Designing a minibinder against a CinA C-terminal domain-containing protein

The target was a CinA C-terminal domain-containing protein from Flavobacteriales.

Target sequence: MIKTIFDLLNSKKLTISVAESITGGALSNQLMSLAGSSSFFKGSVVTYSDESKIEILKIEKEKIRKHSAVSQQISALMASNVKNLFKSDIGFSTTGNAGPGLNDEKSKLGELYISFYYEGETNTKFFKLGSDRESNINKAVRVSLDFILQNLNE

Starting binder sequence: SEEEKMKALKKVVEKMKDLADAIEKKLENGDIFADGIEEELEDRQDNIIGAFYRLLFKIKGDTKELKKEFRKYNDRATDLISEVIKARQ

Predicted structure:
Amino acid sequence: MIKTIFDLLNSKKLTISVAESITGGALSNQLMSLAGSSSFFKGSVVTYSDESKIEILKIEKEKIRKHSAVSQQISALMASNVKNLFKSDIGFSTTGNAGPGLNDEKSKLGELYISFYYEGETNTKFFKLGSDRESNINKAVRVSLDFILQNLNE
Amino acid sequence: SEEEKMKALKKVVEKMKDLADAIEKKLENGDIFADGIEEELEDRQDNIIGAFYRLLFKIKGDTKELKKEFRKYNDRATDLISEVIKARQ
């Protein structure tokens, strides 16, 4: 998947930035894994805590309280705001609960939201995750790479 | 030729369906406990995904139905791999 993303982003002359929560930098590591990835990868932030989403990505505290950090709404804001932070063409986000704890009362264990923001449009996808933390993080990275490919071919 | 590219794309869609069918059969038979099977299945899916979008990018014709079909089989394979991981725990 990475080689195809590399070729597509370069061919389209598009740049991407990433806001990671559940994936903890693992998605960014994949995106930069090939030599020359600096041509499209502008950077990323790991906004693991709610406070980091508020302070780094400038997401309103009330929206996190209303929707949960693990939600379609916050995932979409993470993607659009990281794009603005790095001045990239595309913003991408991951937020979810790998387990064993819940982020808050409104989220459920084993939930994943990913978002792709481009030219004012946001596409968000939801996945159920399992009970194993390491497997959940691996799945979150794999489905994110697939979702990037899907959106680059739209 | 565009016709050859479209035929190749159809073959990649069929490979994803065949992978999903193979995983389902492994689950039915309990053939899911070999060392490294989770990574093997994930790598096979990831390679098919990469091949699909590489071909799709090069095709100028209408691919709407093939994209829809591929998404269906790919989502099924994703769910089946998740079931393998769960059953091994």

All structures were computer models, and every effect on binding was predicted from them rather than measured.

The first step changed E to L at position 42, in the binder's second helix. E42 hydrogen-bonded to the target's N138 and lay against the target's R142, with which it also shared a backbone hydrogen bond. The change was predicted to hurt binding severely. The variant could not be placed reliably on the target, so its contacts were unknown. Leucine has neither a negative charge nor a hydrogen-bonding side chain, which probably made it a poor neighbor for an arginine and an asparagine.

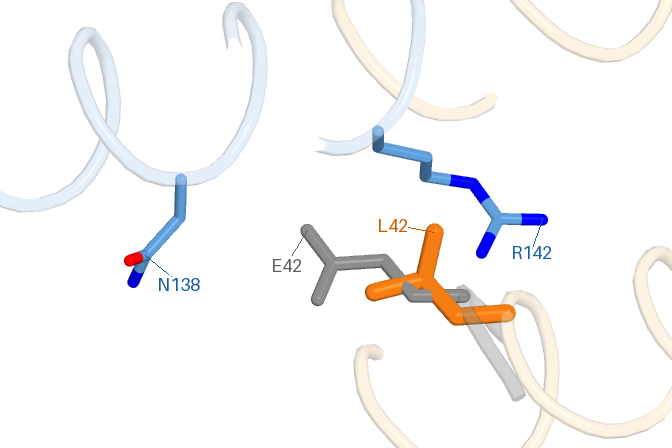
E to L at binder position 42, with the old side chain in gray, the new one in orange, and target residues N138 and R142 in blue. In every panel, a dashed line is a polar contact in that particular model; the description keeps to bonds found in a majority of the models.

The next step changed N to Q at position 74, in the third helix, where N74 hydrogen-bonded to the target's D146. One would expect this variant to bind far more weakly than the starting design. Q74 kept the bond, but the binder's I49 lost contact with D146, and its D75 lost a salt bridge to the target's K125. The extra methylene group may have preserved one interaction by pushing its neighbors out of place.

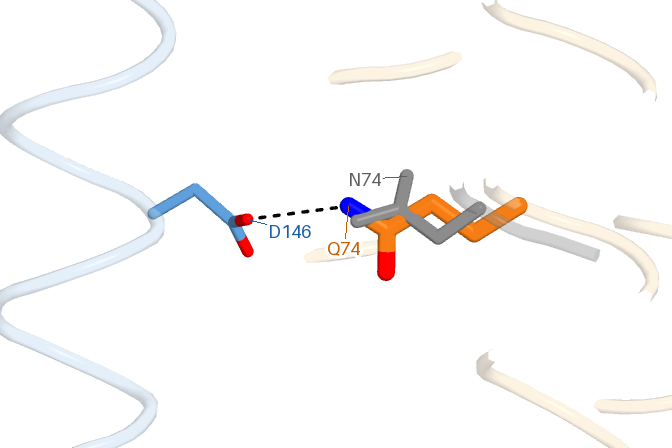
N to Q at binder position 74, with target residue D146.

Step three changed R to Y at position 71, also in the third helix, where R71 only grazed the target's Q150. Set against the starting design, the mutation came out far worse in the prediction. No dependable model of the complex emerged, though a rigid ring might have been harder to accommodate than a flexible arginine.

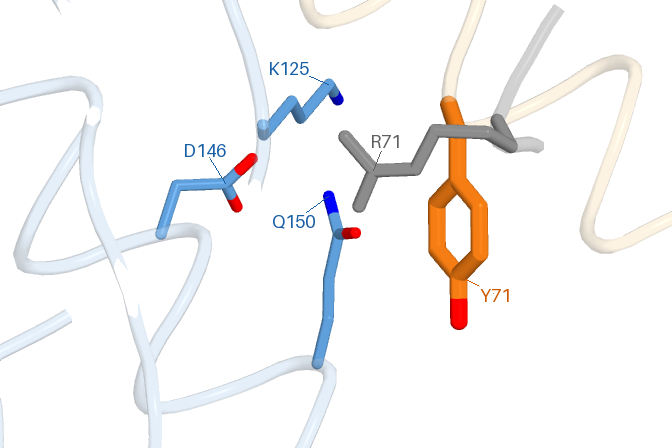
R to Y at binder position 71, with target residues K125, D146 and Q150.

Step four changed R to F at position 71, replacing the same light touch on the target's Q150. Judged against the starting design, this variant's predicted hold was far looser. Its placement was again uncertain. Since phenylalanine lacks tyrosine's hydroxyl, that group alone was unlikely to have caused the previous result.

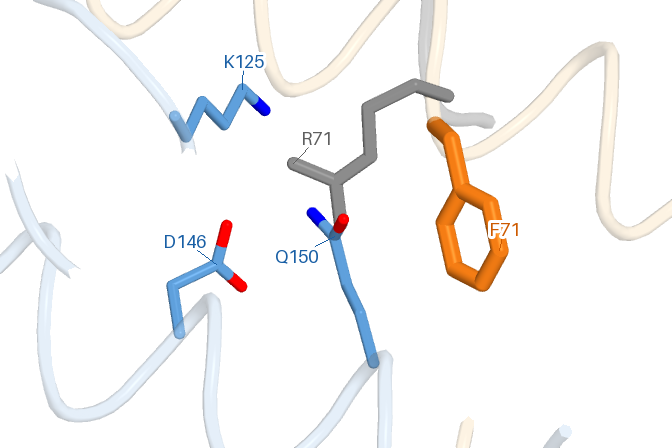
R to F at binder position 71, with target residues K125, D146 and Q150.

Step five changed E to Y at position 42, where the glutamate engaged the target's N138 and R142. Computed affinity fell sharply relative to the starting design. Y42 retained the contacts with R142 but made no bond to N138. Farther along the helix, the binder's I49, G50 and Y53 lost contacts with the target's D146, T4 and Q150, respectively. Together with the leucine result, this suggested that bulk could not substitute for glutamate's polar chemistry.

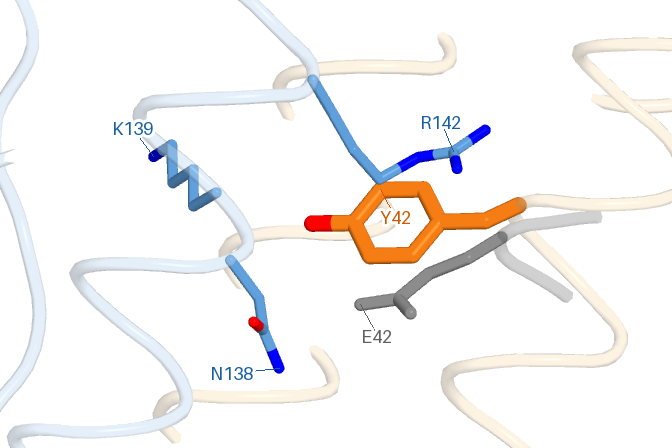
E to Y at binder position 42, with target residues N138, K139 and R142.

Step six changed Q to W at position 45, in the second helix, where Q45 hydrogen-bonded to the target's R142. The change was predicted to hurt binding greatly. W45 rested against the target's V143 and D146, and the binder shifted. Its E42 gained salt bridges to the target's K139 and R142 and leaned on K139, but gave up its original hydrogen bonds and its close fit against R142. The large ring apparently forced an arrangement whose new contacts did not make up for the old.

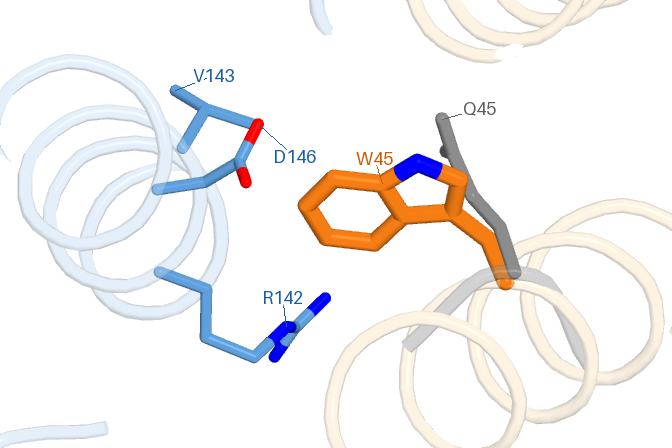
Q to W at binder position 45, with the old binder overlaid on the new pose and target residues R142, V143 and D146 drawn.

Step seven changed E to V at position 40, a second-helix site with no consistent target contact. One would expect this variant to bind more weakly than the starting design. V40 also stayed clear of the target, while the binder's I49 lost contact with the target's D146. Valine's low preference for helices might have mattered, but the contacts offered no direct explanation.

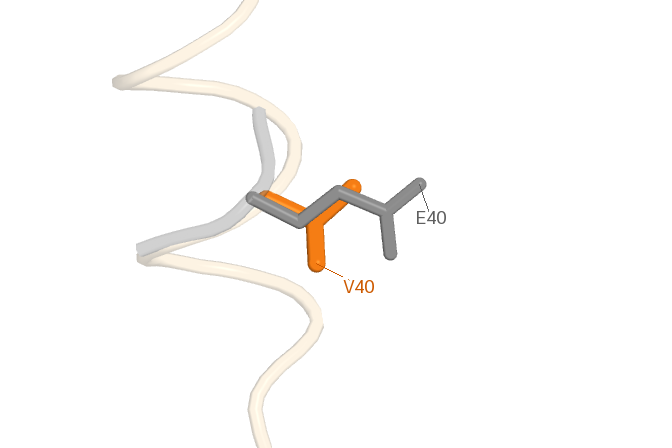
E to V at binder position 40, with no target residue near enough to draw.

Step eight changed D to Y at position 75, in the third helix, where D75 formed a salt bridge with the target's K125. The prediction put this mutation below the starting design. Y75 hydrogen-bonded to the target's K125 and Q150 and lay against K125 and F127. The binder's R71, D79 and I85 also gained interactions, but E42, D46 and I49 each lost some. Gains along the third helix seemed not to repay the loss of the K125 salt bridge and the disturbance to the second helix.

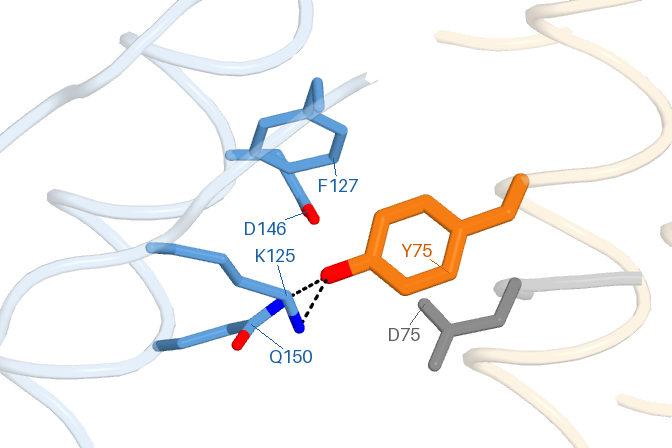
D to Y at binder position 75, with target residues K125, F127, D146 and Q150.

Step nine changed R to M at position 71, where arginine brushed the target's Q150. Judged against the starting design, still the best design so far, the modelled hold was much looser. The complex had no trustworthy arrangement to inspect. Methionine is flexible and has no ring, so aromatic bulk could not explain every setback here, and hydrophobicity alone appeared insufficient.

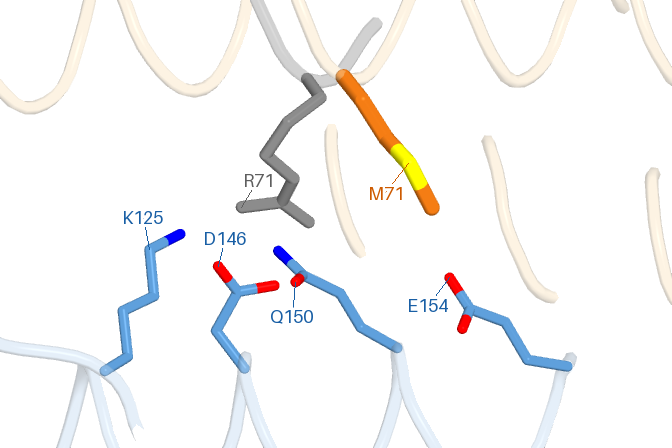
R to M at binder position 71, with target residues K125, D146, Q150 and E154.

Step ten changed I to H at position 49, in the second helix, where I49 nestled against the target's M1 and D146. Predicted affinity fell steeply relative to the starting design. New contacts could not be assigned reliably. A flat, polar imidazole was probably a poor replacement for isoleucine's nonpolar surface.

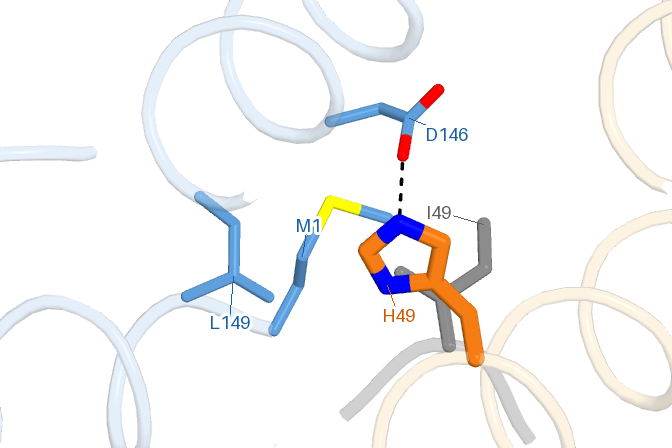
I to H at binder position 49, with target residues M1, D146 and L149.

Step eleven changed R to I at position 71, where arginine made its glancing contact with the target's Q150. The change was predicted to help binding, and it was carried forward in the new best design so far. I71 sat against Q150, and the binder's K67 gained a hydrogen bond to that residue's backbone. Given the results with tyrosine, phenylalanine and methionine, shape was the likely distinction: a compact, branched side chain may have fitted where longer or larger replacements could not.

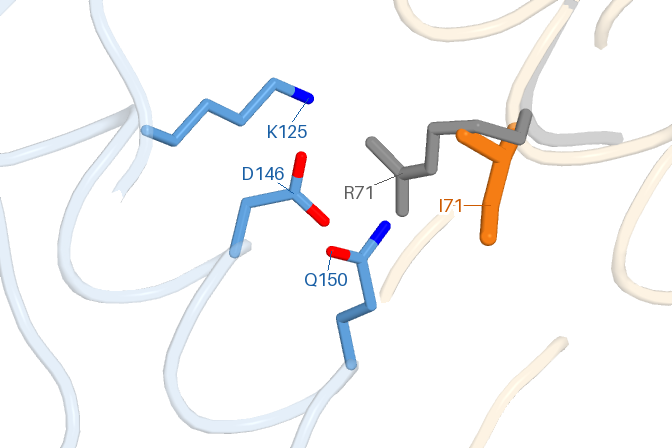
R to I at binder position 71, with target residues K125, D146 and Q150.

Step twelve changed K to E at position 86, late in the third helix, where K86 had no lasting target contact. One would expect this variant to bind more tightly than the best design so far, and E86 was kept alongside I71. It lay against the target's loop residues G130 and S131 and hydrogen-bonded to S131, including its backbone. The binder's Q89 also settled against the target's D132. A carboxylate can accept hydrogen bonds from backbone amides and serine hydroxyls, as lysine's side chain cannot, which plausibly secured this end of the helix.

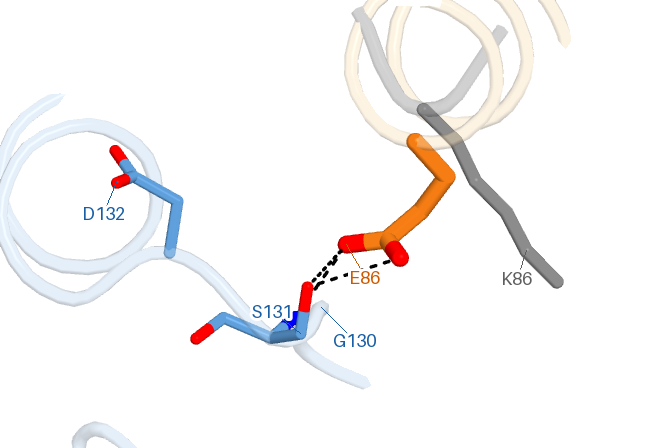
K to E at binder position 86, with target residues G130, S131 and D132.

Step thirteen changed I to L at position 48, a second-helix site that did not regularly touch the target. Set against the best design so far, the mutation was predicted to be about equivalent, and it was not kept. L48 made no persistent contact either, so this conservative swap probably left the interface undisturbed.

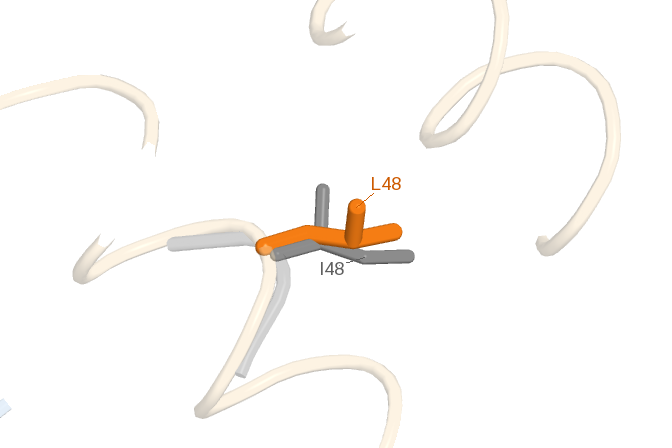
I to L at binder position 48, with no target residue near enough to draw.

Step fourteen changed M to R at position 6, in the first helix, where M6 had no stable partner on the target. Judged against the best design so far, the predicted hold was neither appreciably firmer nor looser, and M6 stayed. R6 found no partner either, presumably lying too far from the target for its charge to matter.

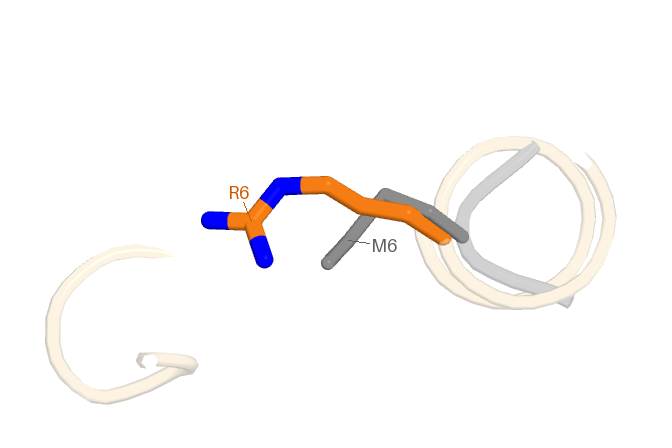
M to R at binder position 6, with no target residue near enough to draw.

Step fifteen changed E to Y at position 42, now in the design carrying I71 and E86, where E42 still engaged the target's N138 and R142. Computed affinity fell relative to that design, and E42 was retained. Y42 leaned on R142 without the glutamate's hydrogen bonds. The binder's D46, I49 and R54 lost interactions with the target's M1, D146 and T4, respectively, and its D75 came close to the like-charged D146. Tyrosine again seemed to unsettle the second helix well beyond its own position.

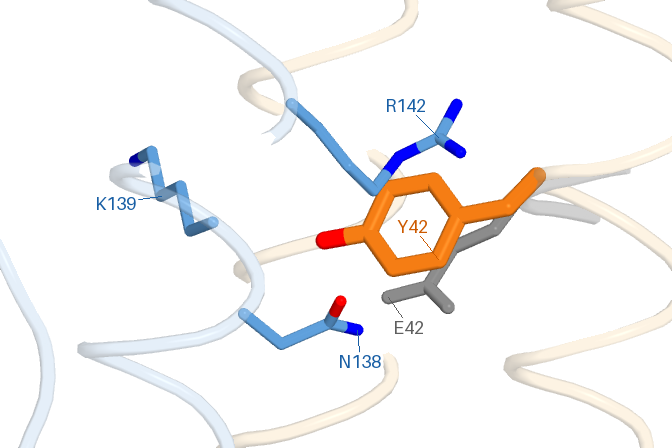
E to Y at binder position 42, with target residues N138, K139 and R142.

The best design overall combined R to I at position 71 with K to E at position 86. It was predicted to bind far better than the starting design, and its interface was modelled with confidence.

Final binder sequence: SEEEKMKALKKVVEKMKDLADAIEKKLENGDIFADGIEEELEDRQDNIIGAFYRLLFKIKGDTKELKKEFIKYNDRATDLISEVIEARQ

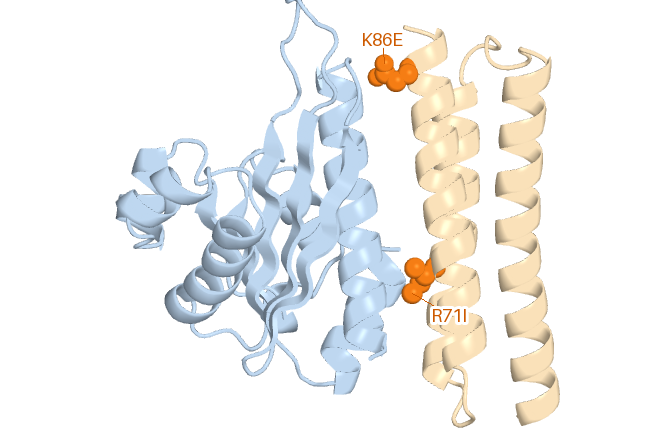
The whole final complex, with the target in pale blue, the binder in pale orange, and the changed side chains I71 and E86 as orange spheres.

The predictions favored a binder that met this target with its second and third helices. On the second, acidic E42 and D46 and polar Q45 gathered around the target's R142, while nonpolar I49 covered the target's M1 and D146. The binder's Y53, R54, L56 and F57 extended that surface, though none was varied. On the third helix, the predictions favored compact, branched I71 against the target's Q150, the short amide of N74 at D146, acidic D75 opposite K125, and a hydrogen-bond acceptor, E86, at the S131 loop. The binder's K67 and S82 added polar links.

They disfavored leucine or tyrosine at binder position 42, tryptophan at 45, histidine at 49, aromatic rings or methionine at 71, a longer amide at 74 and tyrosine at 75, as well as valine at 40, outside the interface. Above all, they favored side chains that added close contacts at underused positions while leaving the network around the target's R142 and D146 intact.